# Reading a nanobody's interface with a thioesterase

The target is TesB-like acyl-CoA thioesterase 5 from Geodermatophilaceae, possibly a single domain of the protein. Its site consists mostly of loops and strands, with hydrophobic patches set among charged side chains.

Target sequence: MQASFTRDGEFLVPSPVAASPWSDEMLNGHHMGGLIGWGVQHDGADPEFQLSRMTVDMVRAVPMVPLLVETRRTRDGRRLRAVDVSVRAGDIEVLRGSAVLLRRSEHPDSGPWTPEPWDVPAPESIEGGPTGPMTWEVRRINEWGAPGPGRVWLRETADFVAGEPLTPLLRASLMADFTNPLSNSGPDGLAFINTDVTMYLARDPRGEWIGLESAGHLGADGVAFGTTWMYDRDGLIGHCVAGALPDPRIRERMREERR

Starting nanobody: QVQLQESGGGLVQAGGSLRLSCAASGQTSSTDLMGWFRQAPGKEREFVALINWRRGSTYYADSVQGRFTISRDNAETTVYLQMNSLKPEDTAVYYCAAIRLDIDEGFPTYFYWGQGTQVTVSS

This is the structural model for those sequences.
């Protein structure tokens, strides 16, 4: 069975499929989001609480070595729970994140404005590309980097931890990182790396497919971010923001490829 | 830049012991972790042991816990792997690795690898 991680005692051991496209020695950003989401759900099952926000701080490379995931509740109230997640290589913290979970309750009738439903083709009607070595399938609704918002359907195709079924929370957490390439690419490709990703969810996704639509890129003087709306087959479920840092290595690769 | 040179591999009978050494030279002050990894023919490279270079804390794969010990010398130039109660399934090429976690300091790679040393455990 293909999985992104296997257990070895308390460790999560990354499989080669979890490696970054930039280096076999580093974890993919997709899987960094997954680790934070996995930590949140393993902090303690509570069906009355639903993930509201997850933030992943991606300011350090995460090595392809066994990792330890620990959590700490910074707030533990009746209606709101806040959880910090720390991922360590040995005793060195290499990844961190935070989450807010809210208790489900009766929704008020006061109804603020909500965006229109997403009117795009179903994922099954879009030709899938080769999966390649990645653990997720990409179906492009339109071409990205051209004027206008990019739109994709994404589906995780591997277990995250071997023998543990993918949960709705994990499916969303894994796909939040795609905000960067979708919202921060231009006509010549991606010139940024993300520094962090924050995801808000108004409900758990249903089914296997996560949709993203770019809501824009804004930046000046080397300080930037990109944003996406997140969908499932039943409509809008959330929003993501990725901080964007210019990356000279990506710029050099794009220049070499255009030769 | 860190250079690593392993030594101490060889042939040993099941139940025996072997001590691997890894001499580190160059810019070792930037190293965060040192470790041993191994690769048997036709298998993926797997983690064996890690040591925090500065603090000396140690971590082991379950398959070697209690049998193998990673350590370093006082000068922090050599890392050792003491392998006791060896089993045929420990047969592999053993690699030493130095791992640096801060890429923002202009270093182009996170891992520096030795060339490997063969350990063969006969039944």
């Amino acid at each position: 069975m293909q999985a992104s991680f296997t257990r070895d005692g308390e460790f999560l051991v990354p499989s080669p499929v979890a490696a970054s496209p930039w280096s076999d020695e580093m974890l993919n950003g997709h899987h960094m989001g997954g680790l934070i989401g996995w930590g949140v759900q393993h902090d303690g099952a509570d069906p009355e609480f639903q993930l509201s926000r997850m933030t992943v701080d991606m300011v350090r490379a995460v090595p392809m070595v066994p990792l330890l995931v620990e959590t700490r509740r910074t707030r533990d109230g009746r209606r709101l729970r806040a959880v910090d997640v720390s991922v360590r290589a040995g005793d060195i913290e290499v990844l961190r994140g935070s989450a807010v979970l809210l208790r489900r309750s009766e929704h008020p009738d006061s109804g603020p404005w909500t965006p229109e439903p997403w009117d795009v083709p179903a994922p099954e009607s879009i030709e899938g590309g080769p999966t390649g070595p990645m653990t997720w399938e990409v179906r492009r609704i339109n071409e990205w980097g051209a004027p206008g918002p990019g739109r994709v359907w994404l589906r995780e195709t591997a277990d995250f931890v071997a023998g543990e079924p993918l949960t709705p929370l994990l499916r969303a957490s894994l796909m939040a990182d795609f905000t960067n390439p979708l919202s921060n690419s231009g006509p010549d490709g991606l010139a940024f790396i993300n520094t962090d990703v924050t995801m808000y969810l108004a409900r758990d996704p249903r089914g296997e497919w996560i949709g993203l639509e770019s809501a824009g890129h804004l930046g000046a003087d080397g300080v930037a971010f990109g944003t996406t709306w997140m969908y499932d087959r039943d409509g809008l479920i959330g929003h993501c923001v990725a901080g964007a840092l210019p990356d000279p290595r990506i710029r050099e690769r794009m220049r070499e490829e255009r030769r | 830049q860190v250079q690593l040179q392993e030594s101490g591999g060889g042939l040993v009978q099941a139940g025996g012991s072997l001590r691997l050494s890894c001499a580190a030279s160059g810019q070792t002050s930037s190293t965060d972790l040192m470790g041993w990894f191994r690769q048997a023919p036709g298998k993926e490279r797997e983690f064996v042991a890690l040591i925090n270079w500065r603090r000396g804390s140690t971590y082991y794969a379950d398959s070697v816990q209690g049998r193998f010990t990673i350590s370093r010398d006082n000068a922090e130039t050599t890392v050792y792997l003491q392998m006791n109660s060896l089993k045929p399934e420990d047969t592999a090429v053993y690699y030493c690795a130095a791992i640096r976690l801060d890429i923002d300091e202009g270093f182009p790679t996170y891992f520096y690898w030795g060339q490997g040393t063969q350990v063969t455990v006969s039944s």

Residues are numbered sequentially along each chain, without an antibody numbering scheme. All structures here are models, so every effect on binding is a prediction rather than a measurement.

At the outset, the nanobody's CDR2 loop gathers around the target's Asp91. CDR3 lies across the target's Pro63 and Val65 and makes polar contacts with its Glu25 and Arg60, while CDR1 and the framework also touch the site. Each candidate is built on, and compared with, the working design, meaning the best one so far.

## 1. What does L101G do in CDR3?

L101G brings a large predicted loss. The nanobody's Leu101 rests against the target's Pro63, Ile92 and Val94, and with glycine the model finds no reliable way to place the binder. Glycine probably leaves this hydrophobic patch uncovered, and may loosen the loop too. The starting nanobody remains the working design.

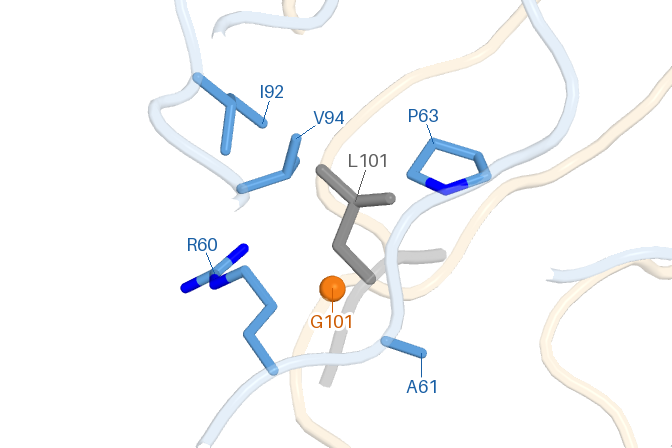
L101G near the target's Pro63, Ile92 and Val94, with the old side chain gray, the new one orange and target residues blue. In every panel, a dashed line is a polar contact in that particular model; the discussion ignores those that don't recur across predictions.

## 2. How does T31I in CDR1 fare?

T31I is predicted to be harmless, but no help. Neither threonine nor isoleucine makes lasting contact with the target, so the added hydrophobic surface appears to have no partner. The mutation is set aside.

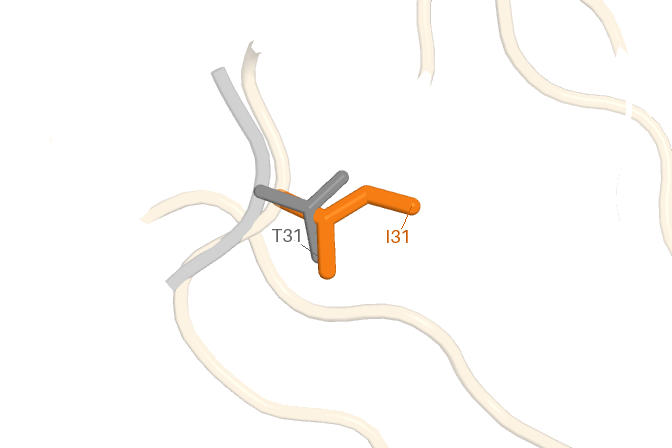
T31I, with no target residue near enough to be drawn.

## 3. What happens when T31I is paired with M34I?

Together, T31I and M34I are expected to enhance affinity. Neither CDR1 position touches the target consistently, before or after, so contacts do not explain the result. Since T31I alone is neutral, the gain points to M34I or to the combination. Position 34 usually faces a nanobody's core, where a branched side chain might steady the loop. Both mutations enter the working design.

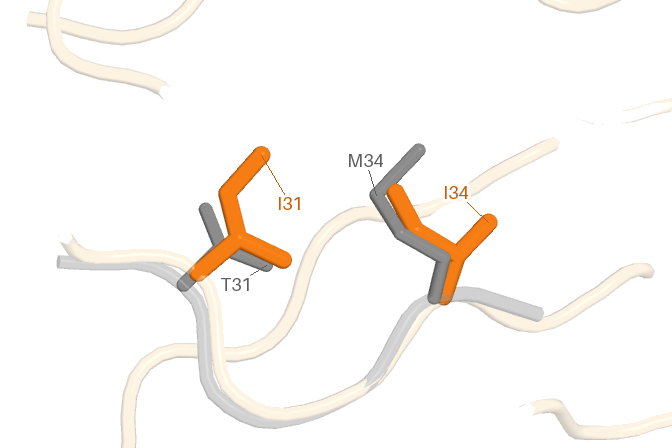
T31I and M34I, with no target residue within drawing range.

## 4. How does the interface respond to E105Y?

E105Y is predicted to diminish binding. The backbone of the nanobody's Glu105 forms a hydrogen bond with the target's Arg249, whereas tyrosine only grazes Arg249 and Asp247. Tyrosine has the same backbone atoms, so the missing bond suggests that the bulky ring repositions this part of CDR3.

New contacts, from the nanobody's Phe37 to the target's Val65 and between the backbones of its Leu101 and the target's Ala61, do not make up the difference. Glu105 stays.

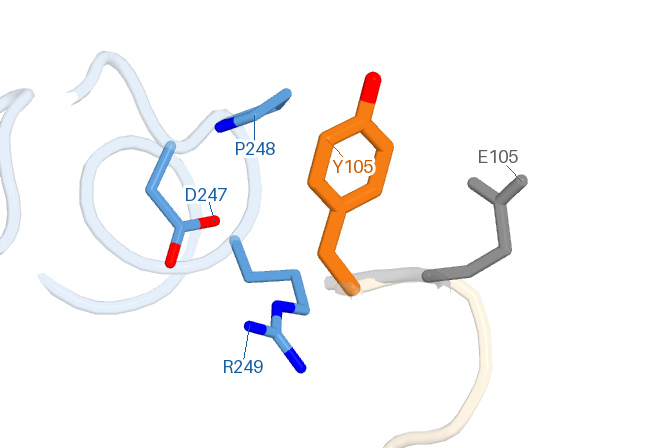
E105Y beside the target's Asp247, Pro248 and Arg249.

## 5. What follows from Y110K?

Y110K leaves predicted binding about where it is. The nanobody's Tyr110 lies against the target's Met26 and Ala61, while lysine merely brushes Glu25 and forms no salt bridge. Elsewhere, the nanobody's Tyr59 picks up the target's Leu68. The ring at position 110 seems dispensable, but with nothing gained the working design keeps it.

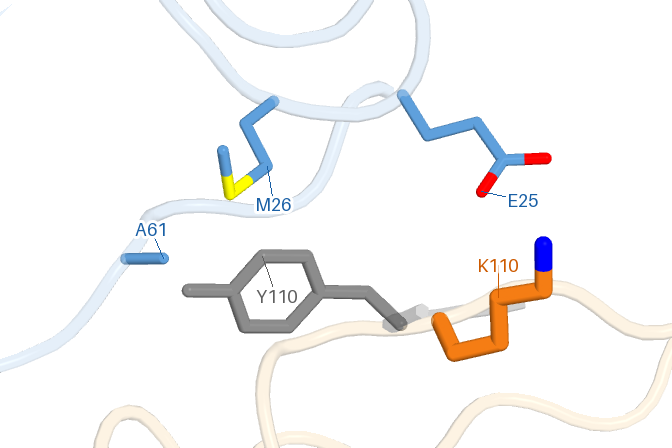
Y110K with the target's Glu25, Met26 and Ala61.

## 6. What is the effect of P108L?

The result of P108L is a large predicted gain. The nanobody's Pro108 has no persistent partner, whereas leucine settles against the target's Met26.

Other parts of CDR3 engage too: Asp102 presses against the target's Arg60, Gly106 makes a backbone hydrogen bond with its Ala61, and Phe107 reaches its Ile193. The framework's Glu44 lets go of the target's Pro16. Proline restricts backbone shape, so replacing it may allow the whole loop to fit more closely. P108L is carried forward.

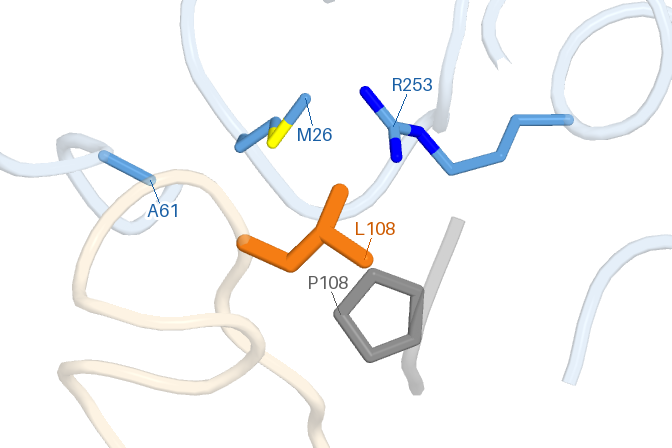
P108L near the target's Met26, Ala61 and Arg253, with the old binder laid onto the new pose.

## 7. Where does D104N leave the design?

D104N is expected to reduce affinity. The nanobody's Asp104 forms salt bridges with the target's Arg249 and Arg253, despite sitting near the negatively charged Asp247. Asparagine is similar in size but neutral, and manages only a hydrogen bond to Arg249. Attraction to the arginines apparently outweighs any repulsion from Asp247, and Asp104 is retained.

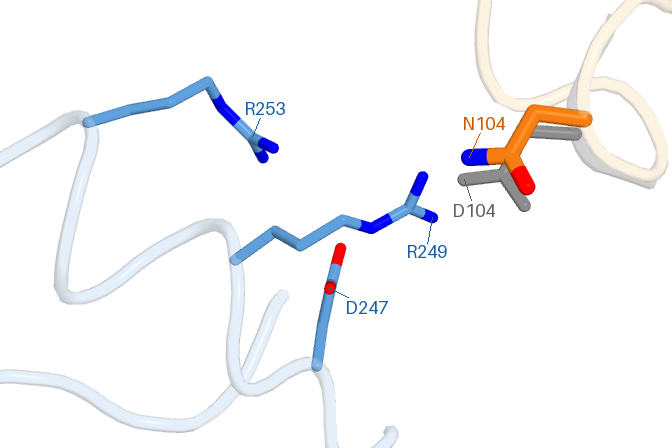
D104N among the target's Asp247, Arg249 and Arg253.

## 8. What do Y59V and Y110F do together?

Y59V with Y110F is predicted to be very harmful. In CDR2, Tyr59 covers the target's Phe11, Gly90 and Asp91 and forms a hydrogen bond with the Asp91 backbone. Valine reaches only Phe11. In CDR3, Tyr110 by now just skims the target's Glu25, while phenylalanine meets Met26 and Ala61.

The nanobody also moves on the target. It gains contacts with the target's Val65 and Ala61, but its Asp102 loses the salt bridge to Arg60 and its Leu33 leaves Ala89. Given the earlier tolerance at position 110, Y59V is the likelier cause, although this pair cannot settle that. Neither mutation is kept.

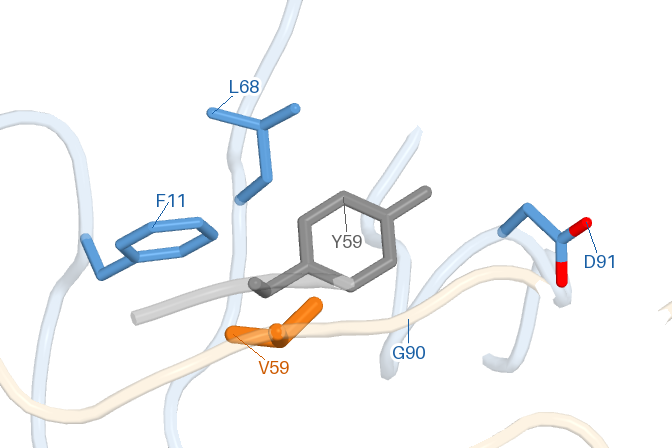
Y59V facing the target's Phe11, Leu68, Gly90 and Asp91.

## 9. How do L50I and Y59T play out in CDR2?

Combining L50I and Y59T gives a large predicted loss. The nanobody's position 50 sits at the fringe of the target's Ala89 and Gly90 with either side chain. Threonine at 59 holds on to the target's Phe11 but, despite its hydroxyl, seems too short to reach Gly90 and Asp91.

The binding orientation changes again. The nanobody's Asp102 parts from the target's Arg60, and its Asp62 loses a backbone hydrogen bond to Asp8, while fresh contacts arise with the target's Val65, Ile92 and Arg60. The resemblance to the Y59V candidate implicates position 59 without clearing L50I. Both mutations are dropped.

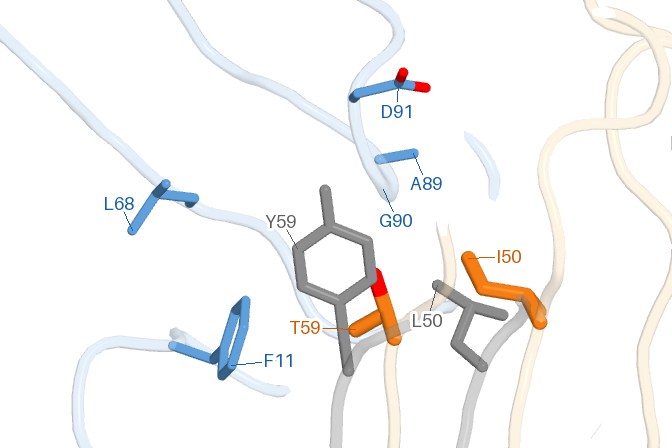
Y59T and L50I near the target's Phe11, Ala89, Gly90 and Asp91.

## 10. What comes of D32K with F107M?

D32K and F107M together are predicted to diminish binding sharply. In the working design, CDR1's Asp32 lightly touches the target's Ile92, and CDR3's Phe107 lies against its Ile193 and Leu245. The candidate yields no trustworthy bound arrangement, so its contacts cannot be read. Flexible methionine may fill the hydrophobic patch less well than a ring, or the charge reversal may disturb CDR1. The effects cannot be separated, and the working design stands.

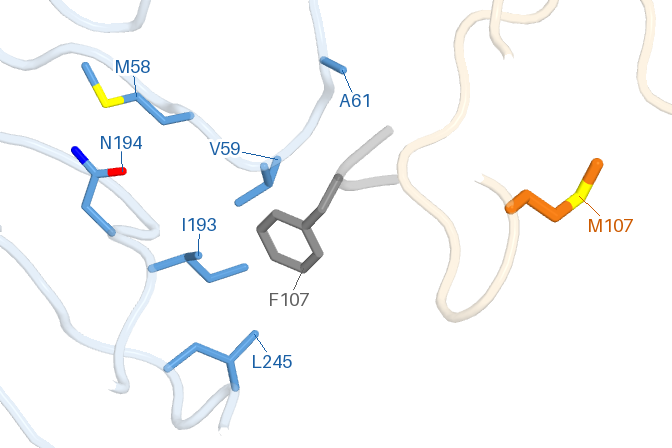
F107M near the target's Met58, Ile193 and Leu245, with the variant laid onto the earlier design's pose.

## 11. What does T109A mean for binding?

Binding is predicted to be essentially unchanged by T109A. The nanobody's Thr109 touches the target's Met26, Ala61 and Pro63, while the smaller alanine keeps only Pro63. The surrendered contacts seem to contribute little. Threonine remains in place.

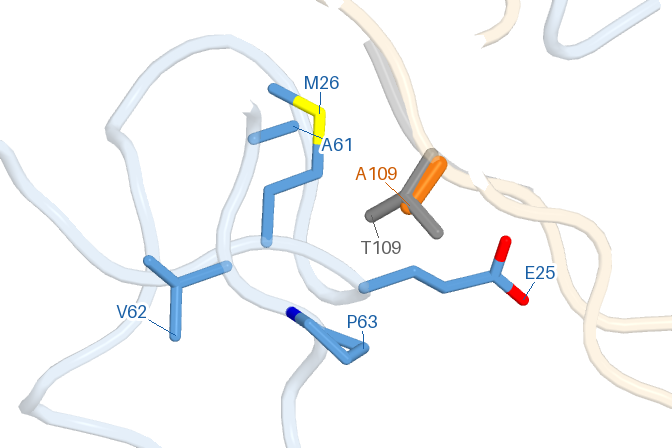
T109A beside the target's Met26, Ala61 and Pro63.

## 12. How does Y59H compare with the working design?

Y59H is predicted to be harmful. Histidine preserves the nanobody's contacts with the target's Phe11 and Gly90, but loses those with Asp91, including the hydrogen bond to its backbone. Regained framework contacts, from Glu44 to the target's Pro16 and from Trp113 to its Glu25, do not compensate.

This single mutation shows that position 59 matters in its own right. Histidine, valine and threonine all fall short of the target's Asp91, which suggests that tyrosine's long ring and terminal hydroxyl are what suit this spot. Tyr59 is kept.

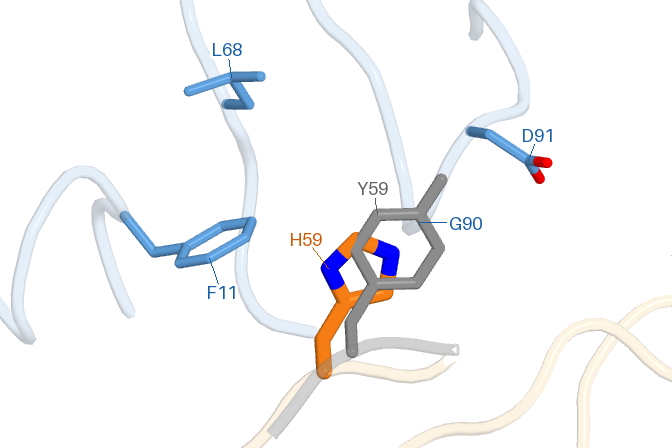
Y59H with the target's Phe11, Gly90 and Asp91.

## 13. What does L108E change?

L108E makes little difference to expected affinity. Leucine's contact with the target's Met26 gives way to glutamate's glancing touch on Met26 and Ala61, and the nanobody's Trp113 recovers its hydrogen bond to the target's Glu25. Because a charged residue serves about as well as leucine, the gain from P108L probably owes more to removing proline than to hydrophobic packing. The working design retains Leu108.

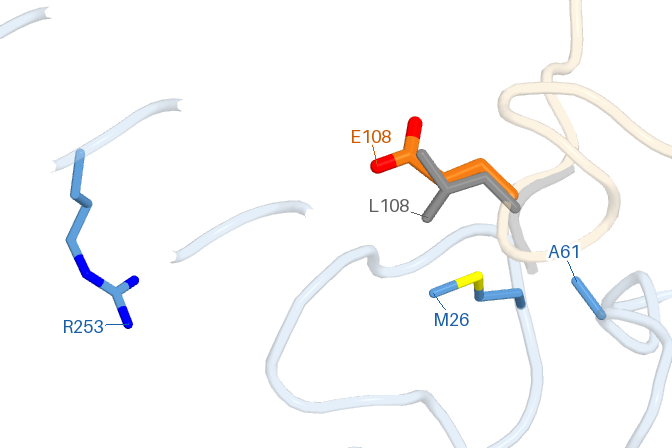
L108E near the target's Met26, Ala61 and Arg253.

## 14. What is the outcome of S57K with I99V?

S57K and I99V add up to a predicted loss. In CDR2, Ser57 forms a hydrogen bond with the target's Asp91, while lysine lies against it without forming a salt bridge. In CDR3, Ile99 only skirts the target's Pro63 and Val65, whereas valine sits more firmly on Pro63. The missing hydrogen bond is a plausible cause, but neither mutation is tested alone. Neither is adopted.

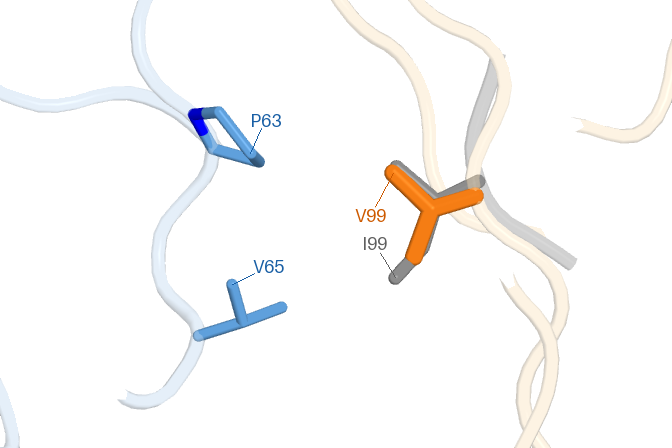
I99V next to the target's Pro63 and Val65.

## What does this target want from a binder?

The best design is candidate 6, carrying T31I, M34I and P108L. Its modelled interface is a confident one, and its predicted binding is far better than the starting nanobody's.

Final nanobody: QVQLQESGGGLVQAGGSLRLSCAASGQTSSIDLIGWFRQAPGKEREFVALINWRRGSTYYADSVQGRFTISRDNAETTVYLQMNSLKPEDTAVYYCAAIRLDIDEGFLTYFYWGQGTQVTVSS

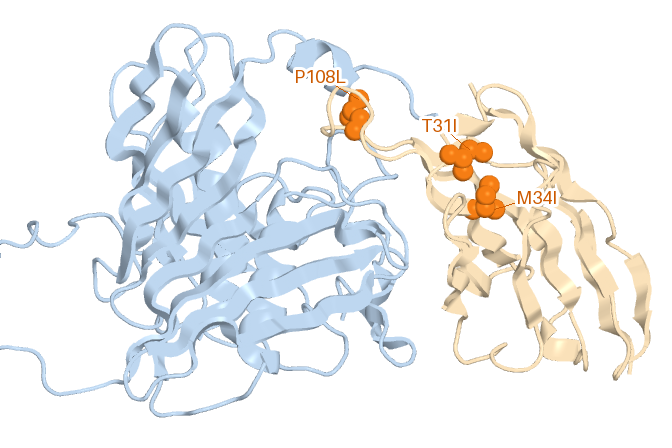
The final complex, with the target pale blue, the binder pale orange and side chains that differ from the start as orange spheres.

The predictions favor a hydrophobic side chain such as leucine at nanobody position 101, over the target's Pro63 and Ile92, and a negative charge at 104, facing its Arg249 and Arg253. They favor tyrosine at 59, spanning the target's Phe11, Gly90 and Asp91. Away from the interface, they prefer isoleucine at 34, tested only alongside Ile31.

With less direct evidence, the models support keeping the nanobody's Asn52, Arg55 and Ser57 as polar partners for the target's Asp91, its Asp102 paired with Arg60, and its Phe107 against Ile193 and Leu245.

Nanobody positions 109 and 110 look tolerant, and 108 accepts either leucine or glutamate. The predictions argue against proline at 108, glycine at 101, a neutral amide at 104, tyrosine at 105, and shorter side chains at 59 that cannot reach the target's Asp91.